Researcher: We start from two sequences. The target is an HMA2 domain-containing protein from Desulfovibrio, possibly shown here as a single domain:
MMLANLKFLKYVRSFTEGRVRLRHPALENPRIAGAAQRSLEGIPGIREVGINTQTGSVLLLYDPAVLDRETLADKGVLWAQWLDECLRDGTIRTPPSL
The binder is a nanobody, and this is the first parent:
QVQLQESGGGLVQAGGSLRLSCAASGGTSPLEIMGWFRQAPGKEREFVAASTRIFGLTYYADSVRGRFTISRDNAKNTVYLEMNSLKPEDTAVYYCAAVSEIVDDATLPSSYSFWGQGTQVTVSS

Predicted structure:
Amino acid sequence: MMLANLKFLKYVRSFTEGRVRLRHPALENPRIAGAAQRSLEGIPGIREVGINTQTGSVLLLYDPAVLDRETLADKGVLWAQWLDECLRDGTIRTPPSL
Amino acid sequence: QVQLQESGGGLVQAGGSLRLSCAASGGTSPLEIMGWFRQAPGKEREFVAASTRIFGLTYYADSVRGRFTISRDNAKNTVYLEMNSLKPEDTAVYYCAAVSEIVDDATLPSSYSFWGQGTQVTVSS
């Protein structure tokens, strides 16, 4: 239970309140990146999602008054698990409901 | 090369409060997880609390949740353990622990690379 948040943190490259940058190799695949972008944009509090498929990076800008750190981390866990599965299988699975 | 120095231990009556500090020095990589373990006589070292550098997430053993608070001061490379509503069962040597990478299980002593020497906390009834 407690350990799931730690797995997500392995992908975080930088963080300040309202701005987080992540990297995951699955995001180098444009189809996965497209699904990830649509999923992230649906989260209340997200203001912008920028994915760079050349590096597998994503920049999230968000409203900290709507998305607190704990909620962001919880959603990040589900998202990271989904990306791990996509990378492992080489297929695009349905993104988690966030 | 990373050195952890605990302070703030002592003798306190049940129901009292105590604040432990652990200052980190040395090393070339940020400490991704810092935490506290404790060991009572005749028992194994057990997890108390941990905090992450990124996001400032906190984790607590069930036995201390609601009574203990972990916090970090990144400018001072220091982690704190605020202990309130202390009970005789909290009597133990408290150890600061740290690791410079994210690990799979922060509750296991084997996950941590650096350890302090320990500070005694004694709670009298």
Which part of the target does it face?

Modeller: Mostly helical surface. One stretch runs from Leu3 to Lys10 and another from Arg69 to Ala73, with Phe15 on a strand and Met1, Met2 and Val12 in loops. It is a greasy patch edged by charge: Lys7, Lys10, Arg69 and Glu70. The binder reaches it mainly through CDR2 and CDR3, with Ile33 from CDR1. Phe55 in CDR2 has the widest set of contacts. Numbers simply count along each chain, not by an antibody scheme.

Researcher: And how do we know which variants bind?

Modeller: We don't. Every structure and every verdict on binding here is computed; none comes from an experiment.

Researcher: Then take Ala106→Val, in CDR3.

Modeller: It is predicted to be neutral, so the parent stays. Ala106 only grazes the target's Leu3 and Leu6, while Val106 rests properly against Leu6. The binder's Leu57 also picks up the target's Leu9. A slightly larger apolar side chain probably suits this leucine surface, but the added contact brings no computed gain here.

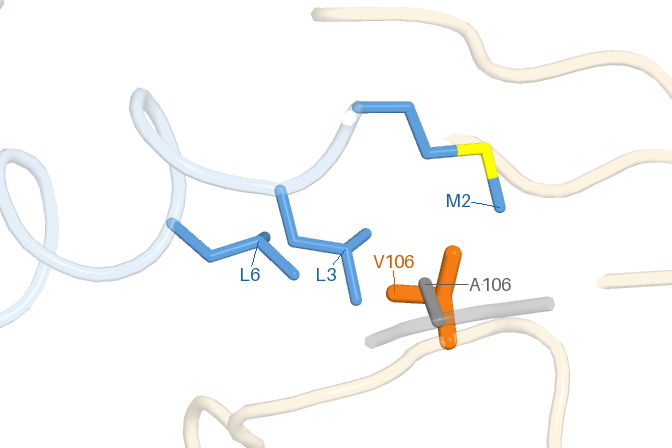
Close-up of Ala106→Val, with the old side chain in gray, the new one in orange and the target's Met2, Leu3 and Leu6 in blue. The close-ups each come from a single predicted structure, whose polar contacts are dashed; the text counts only contacts that most of the models share.

Researcher: Next, two CDR2 mutations together: Ile54→Thr and Tyr59→Trp.

Modeller: This variant is less likely to bind, by the model, and the parent is kept. Ile54 sits against the target's Leu9 and Val12, and Tyr59 against Met2 and Leu6. Neither replacement is placed with any confidence. Threonine's polarity may fit Leu9 and Val12 less well than isoleucine does, but the pair can't tell us which mutation costs more.

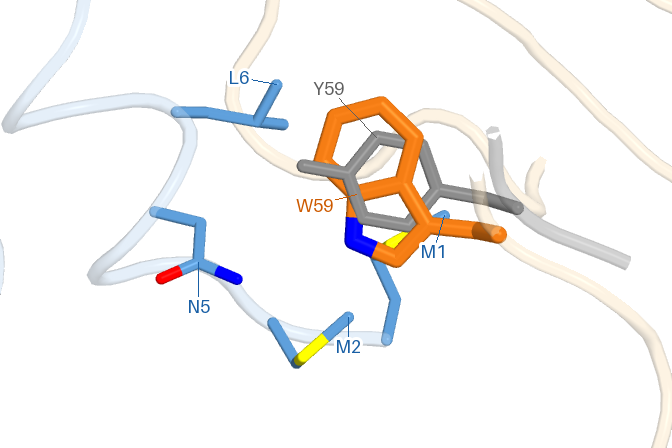
Close-up of Tyr59→Trp, with the target's Met1, Met2, Asn5 and Leu6.

Researcher: What about Val99→Thr, in CDR3?

Modeller: No real change in the prediction, and the parent carries on. Val99 has no lasting contact with the target, and neither does Thr99. The binder's Phe55 loses its touch on the target's Val20, without a visible penalty. A position that doesn't meet the target can presumably accept this swap of similar-sized side chains.

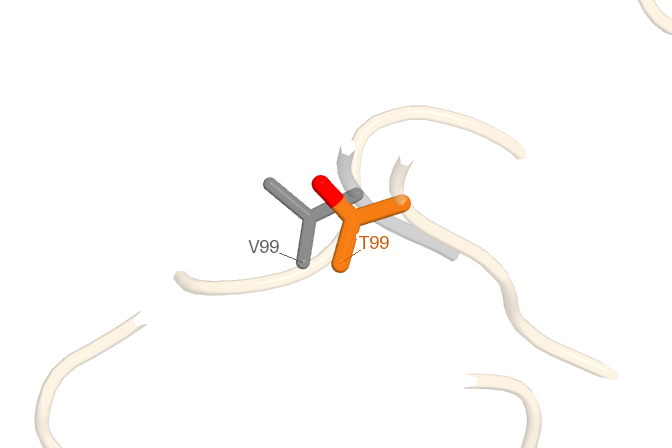
Close-up of Val99→Thr; no target residue is close enough to be drawn.

Researcher: Now Ile33→Asp in CDR1, along with Tyr59→Ile in CDR2.

Modeller: Computed binding goes down, so the parent is unchanged. In the parent both residues lean on the target's Leu6, and Tyr59 also reaches Met2. The model gives no reliable position for either new side chain. A negative charge at 33 is a plausible problem beside a leucine, though the cost can't be divided between the two mutations.

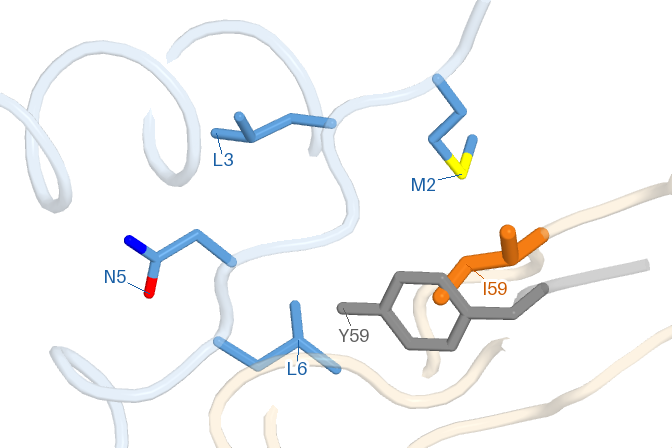
Close-up of Tyr59→Ile, with the target's Met2, Leu3, Asn5 and Leu6.

Researcher: Ile102→Asp, a single mutation in CDR3?

Modeller: It comes out far behind in the prediction, and the parent stays. Ile102 lies across the target's Leu6, Leu9 and Lys10; with aspartate, that arrangement is no longer confidently modelled. This variant isolates the position, so the predicted loss belongs to this mutation. The likely reason is that a charged side chain is a poor partner for the two leucines, even with Lys10 nearby.

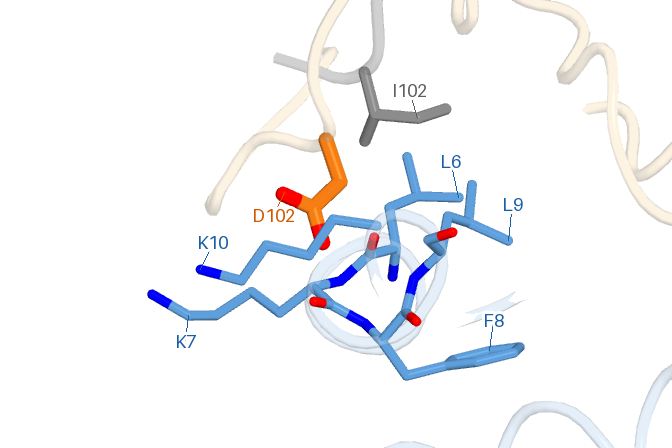
Close-up of Ile102→Asp, with the target's Leu6, Lys7, Phe8, Leu9 and Lys10.

Researcher: Consider Ile33→Val and Asp104→Val together, in CDR1 and CDR3.

Modeller: The pair is predicted to be deleterious, and we return to the parent. Ile33 touches the target's Leu6, while Asp104 forms a salt bridge with the target's Lys10. Neither valine gets a trustworthy placement. Valine has no charge to offer Lys10, which may explain part of the drop; the share due to position 33 is unknown.

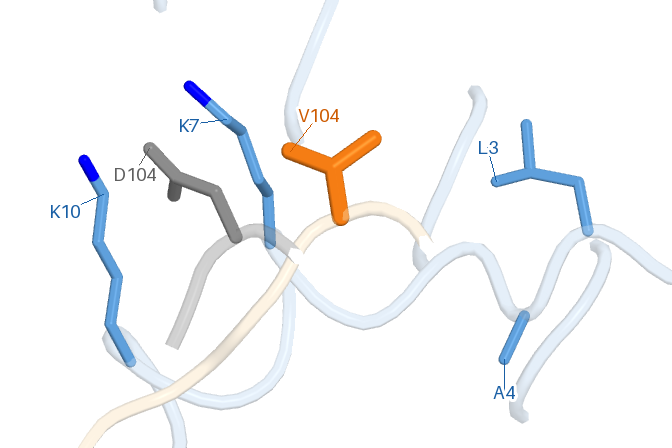
Close-up of Asp104→Val, with the target's Leu3, Ala4, Lys7 and Lys10.

Researcher: In CDR2, Thr52→Ser with Phe55→His?

Modeller: By the model, this variant is much less likely to bind. The parent remains. Thr52 contacts the target's Leu9. Phe55 covers Phe8, Leu9, Phe15, Val20, Leu72 and Ala73, and its backbone hydrogen-bonds to Arg69. Confidence in both positions disappears. Histidine is more polar than phenylalanine, so it probably sits less comfortably in that apolar setting, but serine came with it and may contribute.

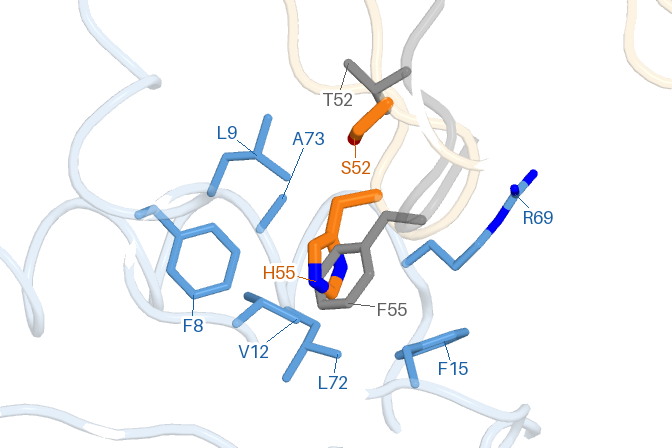
Close-up of Thr52→Ser and Phe55→His, with the target's Phe8, Leu9, Val12, Phe15, Arg69, Leu72 and Ala73.

Researcher: Ile54→Val, by itself?

Modeller: Level with the parent in the prediction, so nothing is carried forward. Val54 keeps Ile54's contacts with the target's Leu9 and Val12 and adds Phe15. Both side chains are apolar and branched, which is probably why the exchange is tolerated.

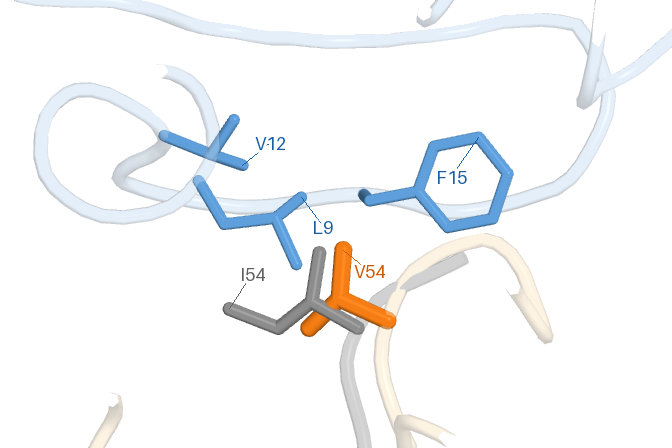
Close-up of Ile54→Val, with the target's Leu9, Val12 and Phe15.

Researcher: Another CDR2 pair: Thr52→Ile and Leu57→Lys.

Modeller: Computed binding falls a long way, and the parent holds. Thr52 rests on the target's Leu9, and Leu57 on Asn5 and Ala73. Neither new side chain is modelled with confidence. Lysine brings a positive charge close to the target's Arg69, a likely source of repulsion, but the effect of isoleucine can't be separated out.

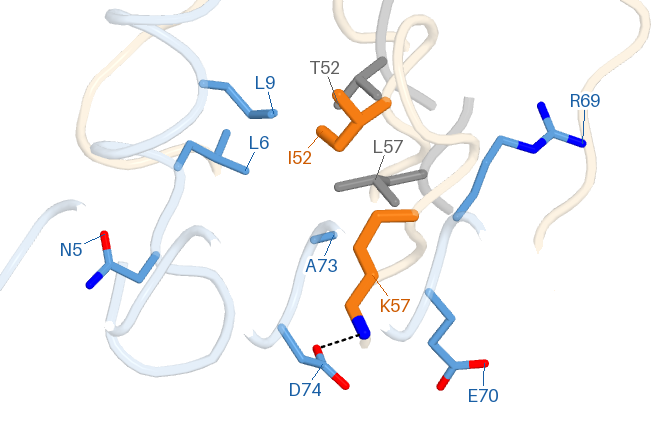
Close-up of Thr52→Ile and Leu57→Lys, with the target's Asn5, Leu6, Leu9, Arg69, Glu70, Ala73 and Asp74.

Researcher: Ile54→Leu plus Tyr59→Met?

Modeller: Predicted to be neutral as a pair; the parent is retained. Leu54 has only a light touch on the target's Leu9 and Val12. Met59 keeps Leu6 but gives up Met2, and the hydrogen bond from Phe55's backbone to Arg69 is lost. The contacts look thinner, yet the ranking hardly moves. Perhaps keeping both side chains apolar is enough to hold the balance.

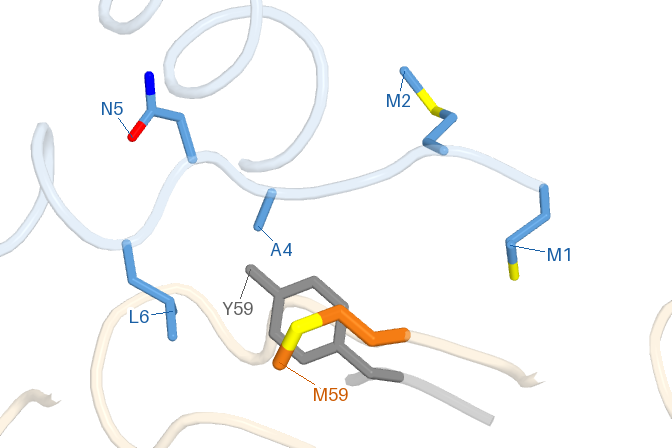
Close-up of Tyr59→Met, with the target's Met1, Met2, Ala4, Asn5 and Leu6.

Researcher: Then Tyr59→Trp again, this time with Ile102→Lys.

Modeller: That variant lands far behind the parent, which stays in place. Tyr59's contacts with the target's Met2 and Leu6, and Ile102's with Leu6, Leu9 and Lys10, are not confidently replaced. Lys102 would put a positive charge beside the target's own Lys10, so repulsion is a reasonable suspicion. Trp59 may add to the loss.

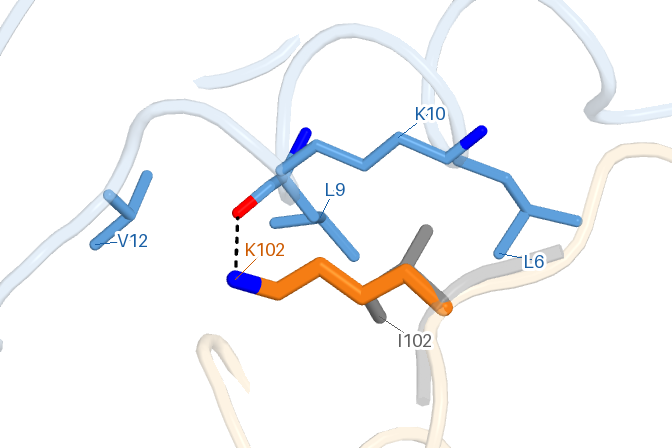
Close-up of Ile102→Lys, with the target's Leu6, Leu9, Lys10 and Val12.

Researcher: Tyr59→Thr and Asp104→Thr?

Modeller: Less likely to bind, by the model, so the parent is untouched. The variant loses any dependable view of Tyr59's packing on the target's Met2 and Leu6, and of Asp104's salt bridge to Lys10. Threonine is uncharged and cannot form that salt bridge, which probably matters, but Thr59 is also much smaller than tyrosine. The two effects are entangled.

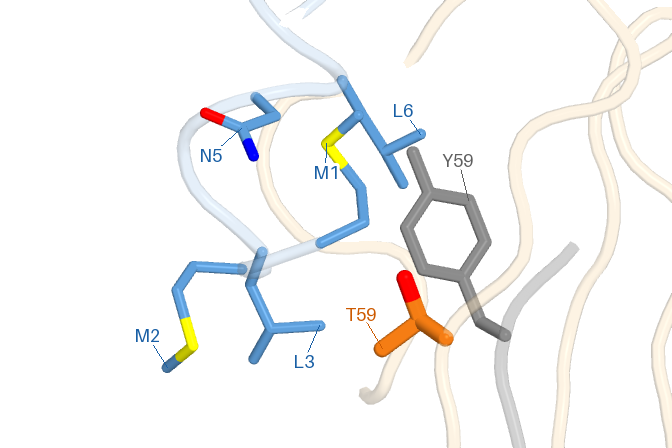
Close-up of Tyr59→Thr, with the target's Met1, Met2, Leu3, Asn5 and Leu6.

Researcher: Phe55→Met, alone in CDR2?

Modeller: It is predicted to be beneficial and becomes the new parent. Met55 stays on the target's Phe8, Leu9, Phe15 and Leu72, now packs against Arg69 too, and keeps the backbone hydrogen bond to Arg69. Contacts with Val20 and Ala73 go. Around it, the binder's Leu57 trades Asn5 for Arg69, Tyr59 gains Leu3 and Asp105 loses Leu3. Methionine is apolar like phenylalanine, which fits its staying in place; why it does better, the contacts don't settle.

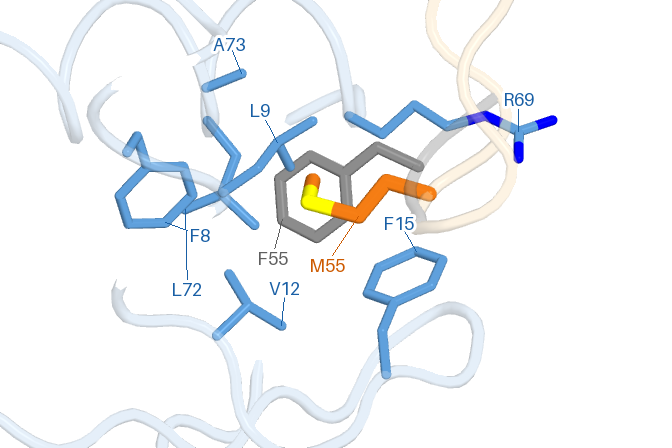
Close-up of Phe55→Met, with the target's Phe8, Leu9, Val12, Phe15, Arg69, Leu72 and Ala73.

Researcher: On this new parent, Leu57→Asn with Asp104→Thr.

Modeller: Computed binding goes down sharply, and the Met55 parent stands. There, Leu57 packs on the target's Leu9, Arg69, Glu70 and Ala73, and Asp104 pairs with Lys10. Neither replacement has a dependable pose. Loss of the charge at 104 is a likely factor, while polar Asn57 may also fit worse against Leu9 and Ala73.

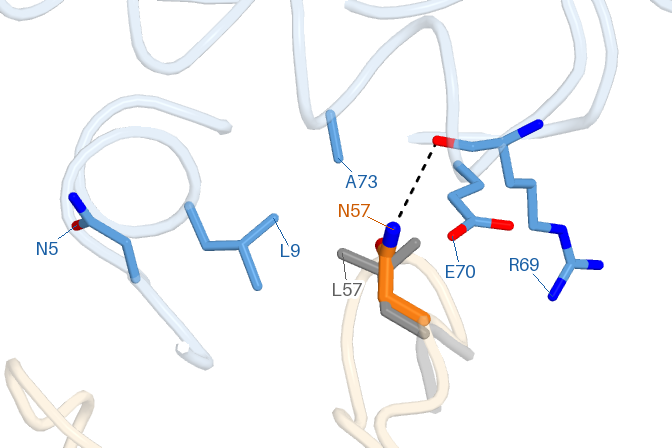
Close-up of Leu57→Asn, with the target's Asn5, Leu9, Arg69, Glu70 and Ala73.

Researcher: Does Val99→Thr behave differently now that Met55 is in place?

Modeller: No: it again ranks about even with the parent, which is kept. Neither side chain has a steady contact with the target, and no other contact shifts. That fits a position away from the interface.

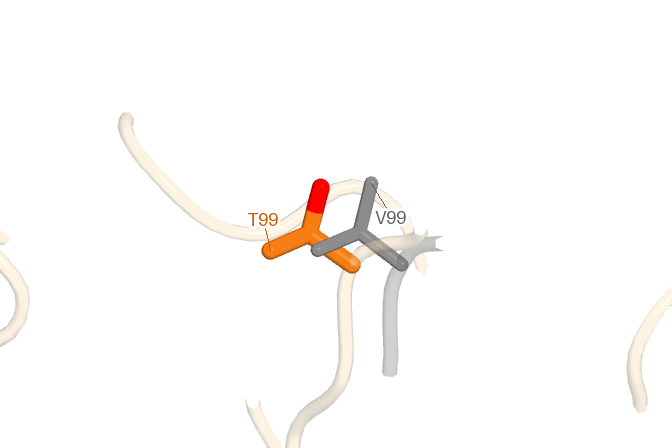
Close-up of Val99→Thr on the Met55 parent; no target residue is close enough to be drawn.

Researcher: And Ala106→Val, combined with Ser113→Asp, both in CDR3?

Modeller: The pair comes out ahead in the prediction and replaces the parent. Val106 turns a faint touch on the target's Leu6 into real packing, as a larger apolar side chain plausibly would. Position 113 has no steady target contact before or after. Tyr59 also gains a hydrogen bond to the target's Asn5. Ala106→Val was neutral on the first parent, so the gain could depend on Met55, on Asp113 or on both together.

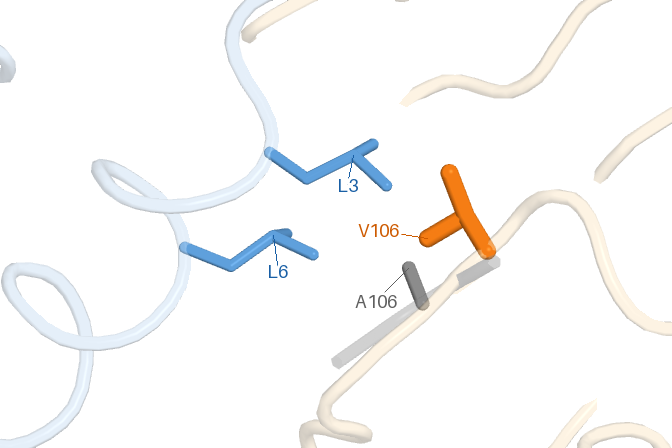
Close-up of Ala106→Val on the Met55 parent, with the target's Leu3 and Leu6.

Researcher: From that parent, Asp105→Phe in CDR3?

Modeller: This one is predicted to be deleterious, so the parent survives. Phe105 still packs on the target's Leu3, as Asp105 does, and the binder's Thr107 picks up Met2. However, Tyr59 loses its hydrogen bond to Asn5. That loss may contribute, but the contacts don't fully explain the drop.

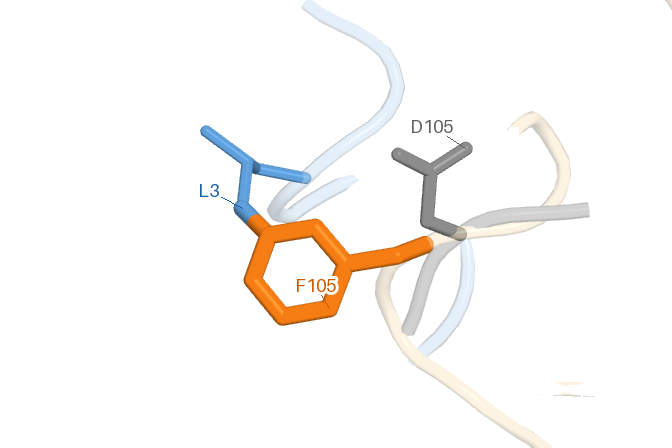
Close-up of Asp105→Phe, with the target's Leu3.

Researcher: Which sequence stands as the best overall?

Modeller: The parent carrying Phe55→Met, Ala106→Val and Ser113→Asp:
QVQLQESGGGLVQAGGSLRLSCAASGGTSPLEIMGWFRQAPGKEREFVAASTRIMGLTYYADSVRGRFTISRDNAKNTVYLEMNSLKPEDTAVYYCAAVSEIVDDVTLPSSYDFWGQGTQVTVSS
It is predicted to be far more likely to bind than the starting design, though the model is only moderately confident in the interface. The salt bridge from Asp104 to Lys10 is not among its listed contacts, so that feature deserves some caution.

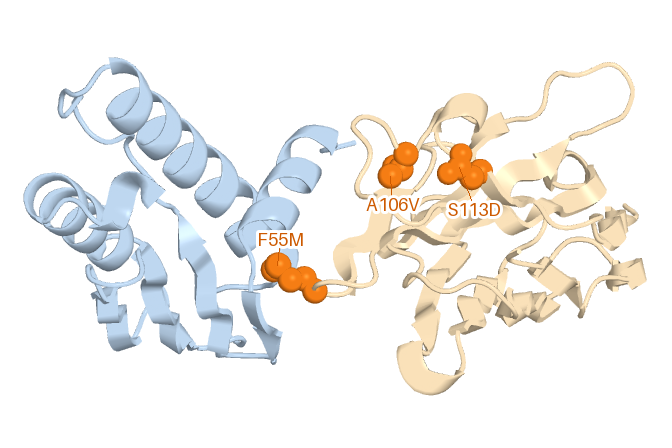
The whole final complex, with the target in pale blue, the binder in pale orange and the side chains that differ from the start as orange spheres.

Researcher: So what does this target want from a binder?

Modeller: The predictions favor an apolar CDR2 centered on position 55, where methionine beats phenylalanine against the target's Phe8, Leu9, Phe15 and Leu72. Position 54 wants an apolar side chain facing Leu9 and Val12: isoleucine or valine serves, and leucine passes alongside Met59. Leucine is the safe choice at 57, since lysine and asparagine both appear in heavily losing pairs.

In CDR3, keep isoleucine at 102, next to Leu9 and Lys10. Aspartate there fails on its own, and lysine fails in a pair. Valine at 106 suits Leu6, though its benefit shows only alongside Asp113.

Researcher: And the less certain positions?

Modeller: Tyrosine at 59 meets Met2, Leu3 and Leu6 and can hydrogen-bond to Asn5. Methionine is tolerated there in a pair, while tryptophan, isoleucine and threonine appear only in losing pairs. Asp104 is worth keeping near Lys10, because every variant without it falls behind, always with a second mutation present. Thr52 and Ile33 are also best left alone, on similarly entangled evidence. Asp105 is preferred to phenylalanine, and 99 accepts valine or threonine.

Above all, the predictions advise against putting charge at 102, where the target's leucines need an apolar partner.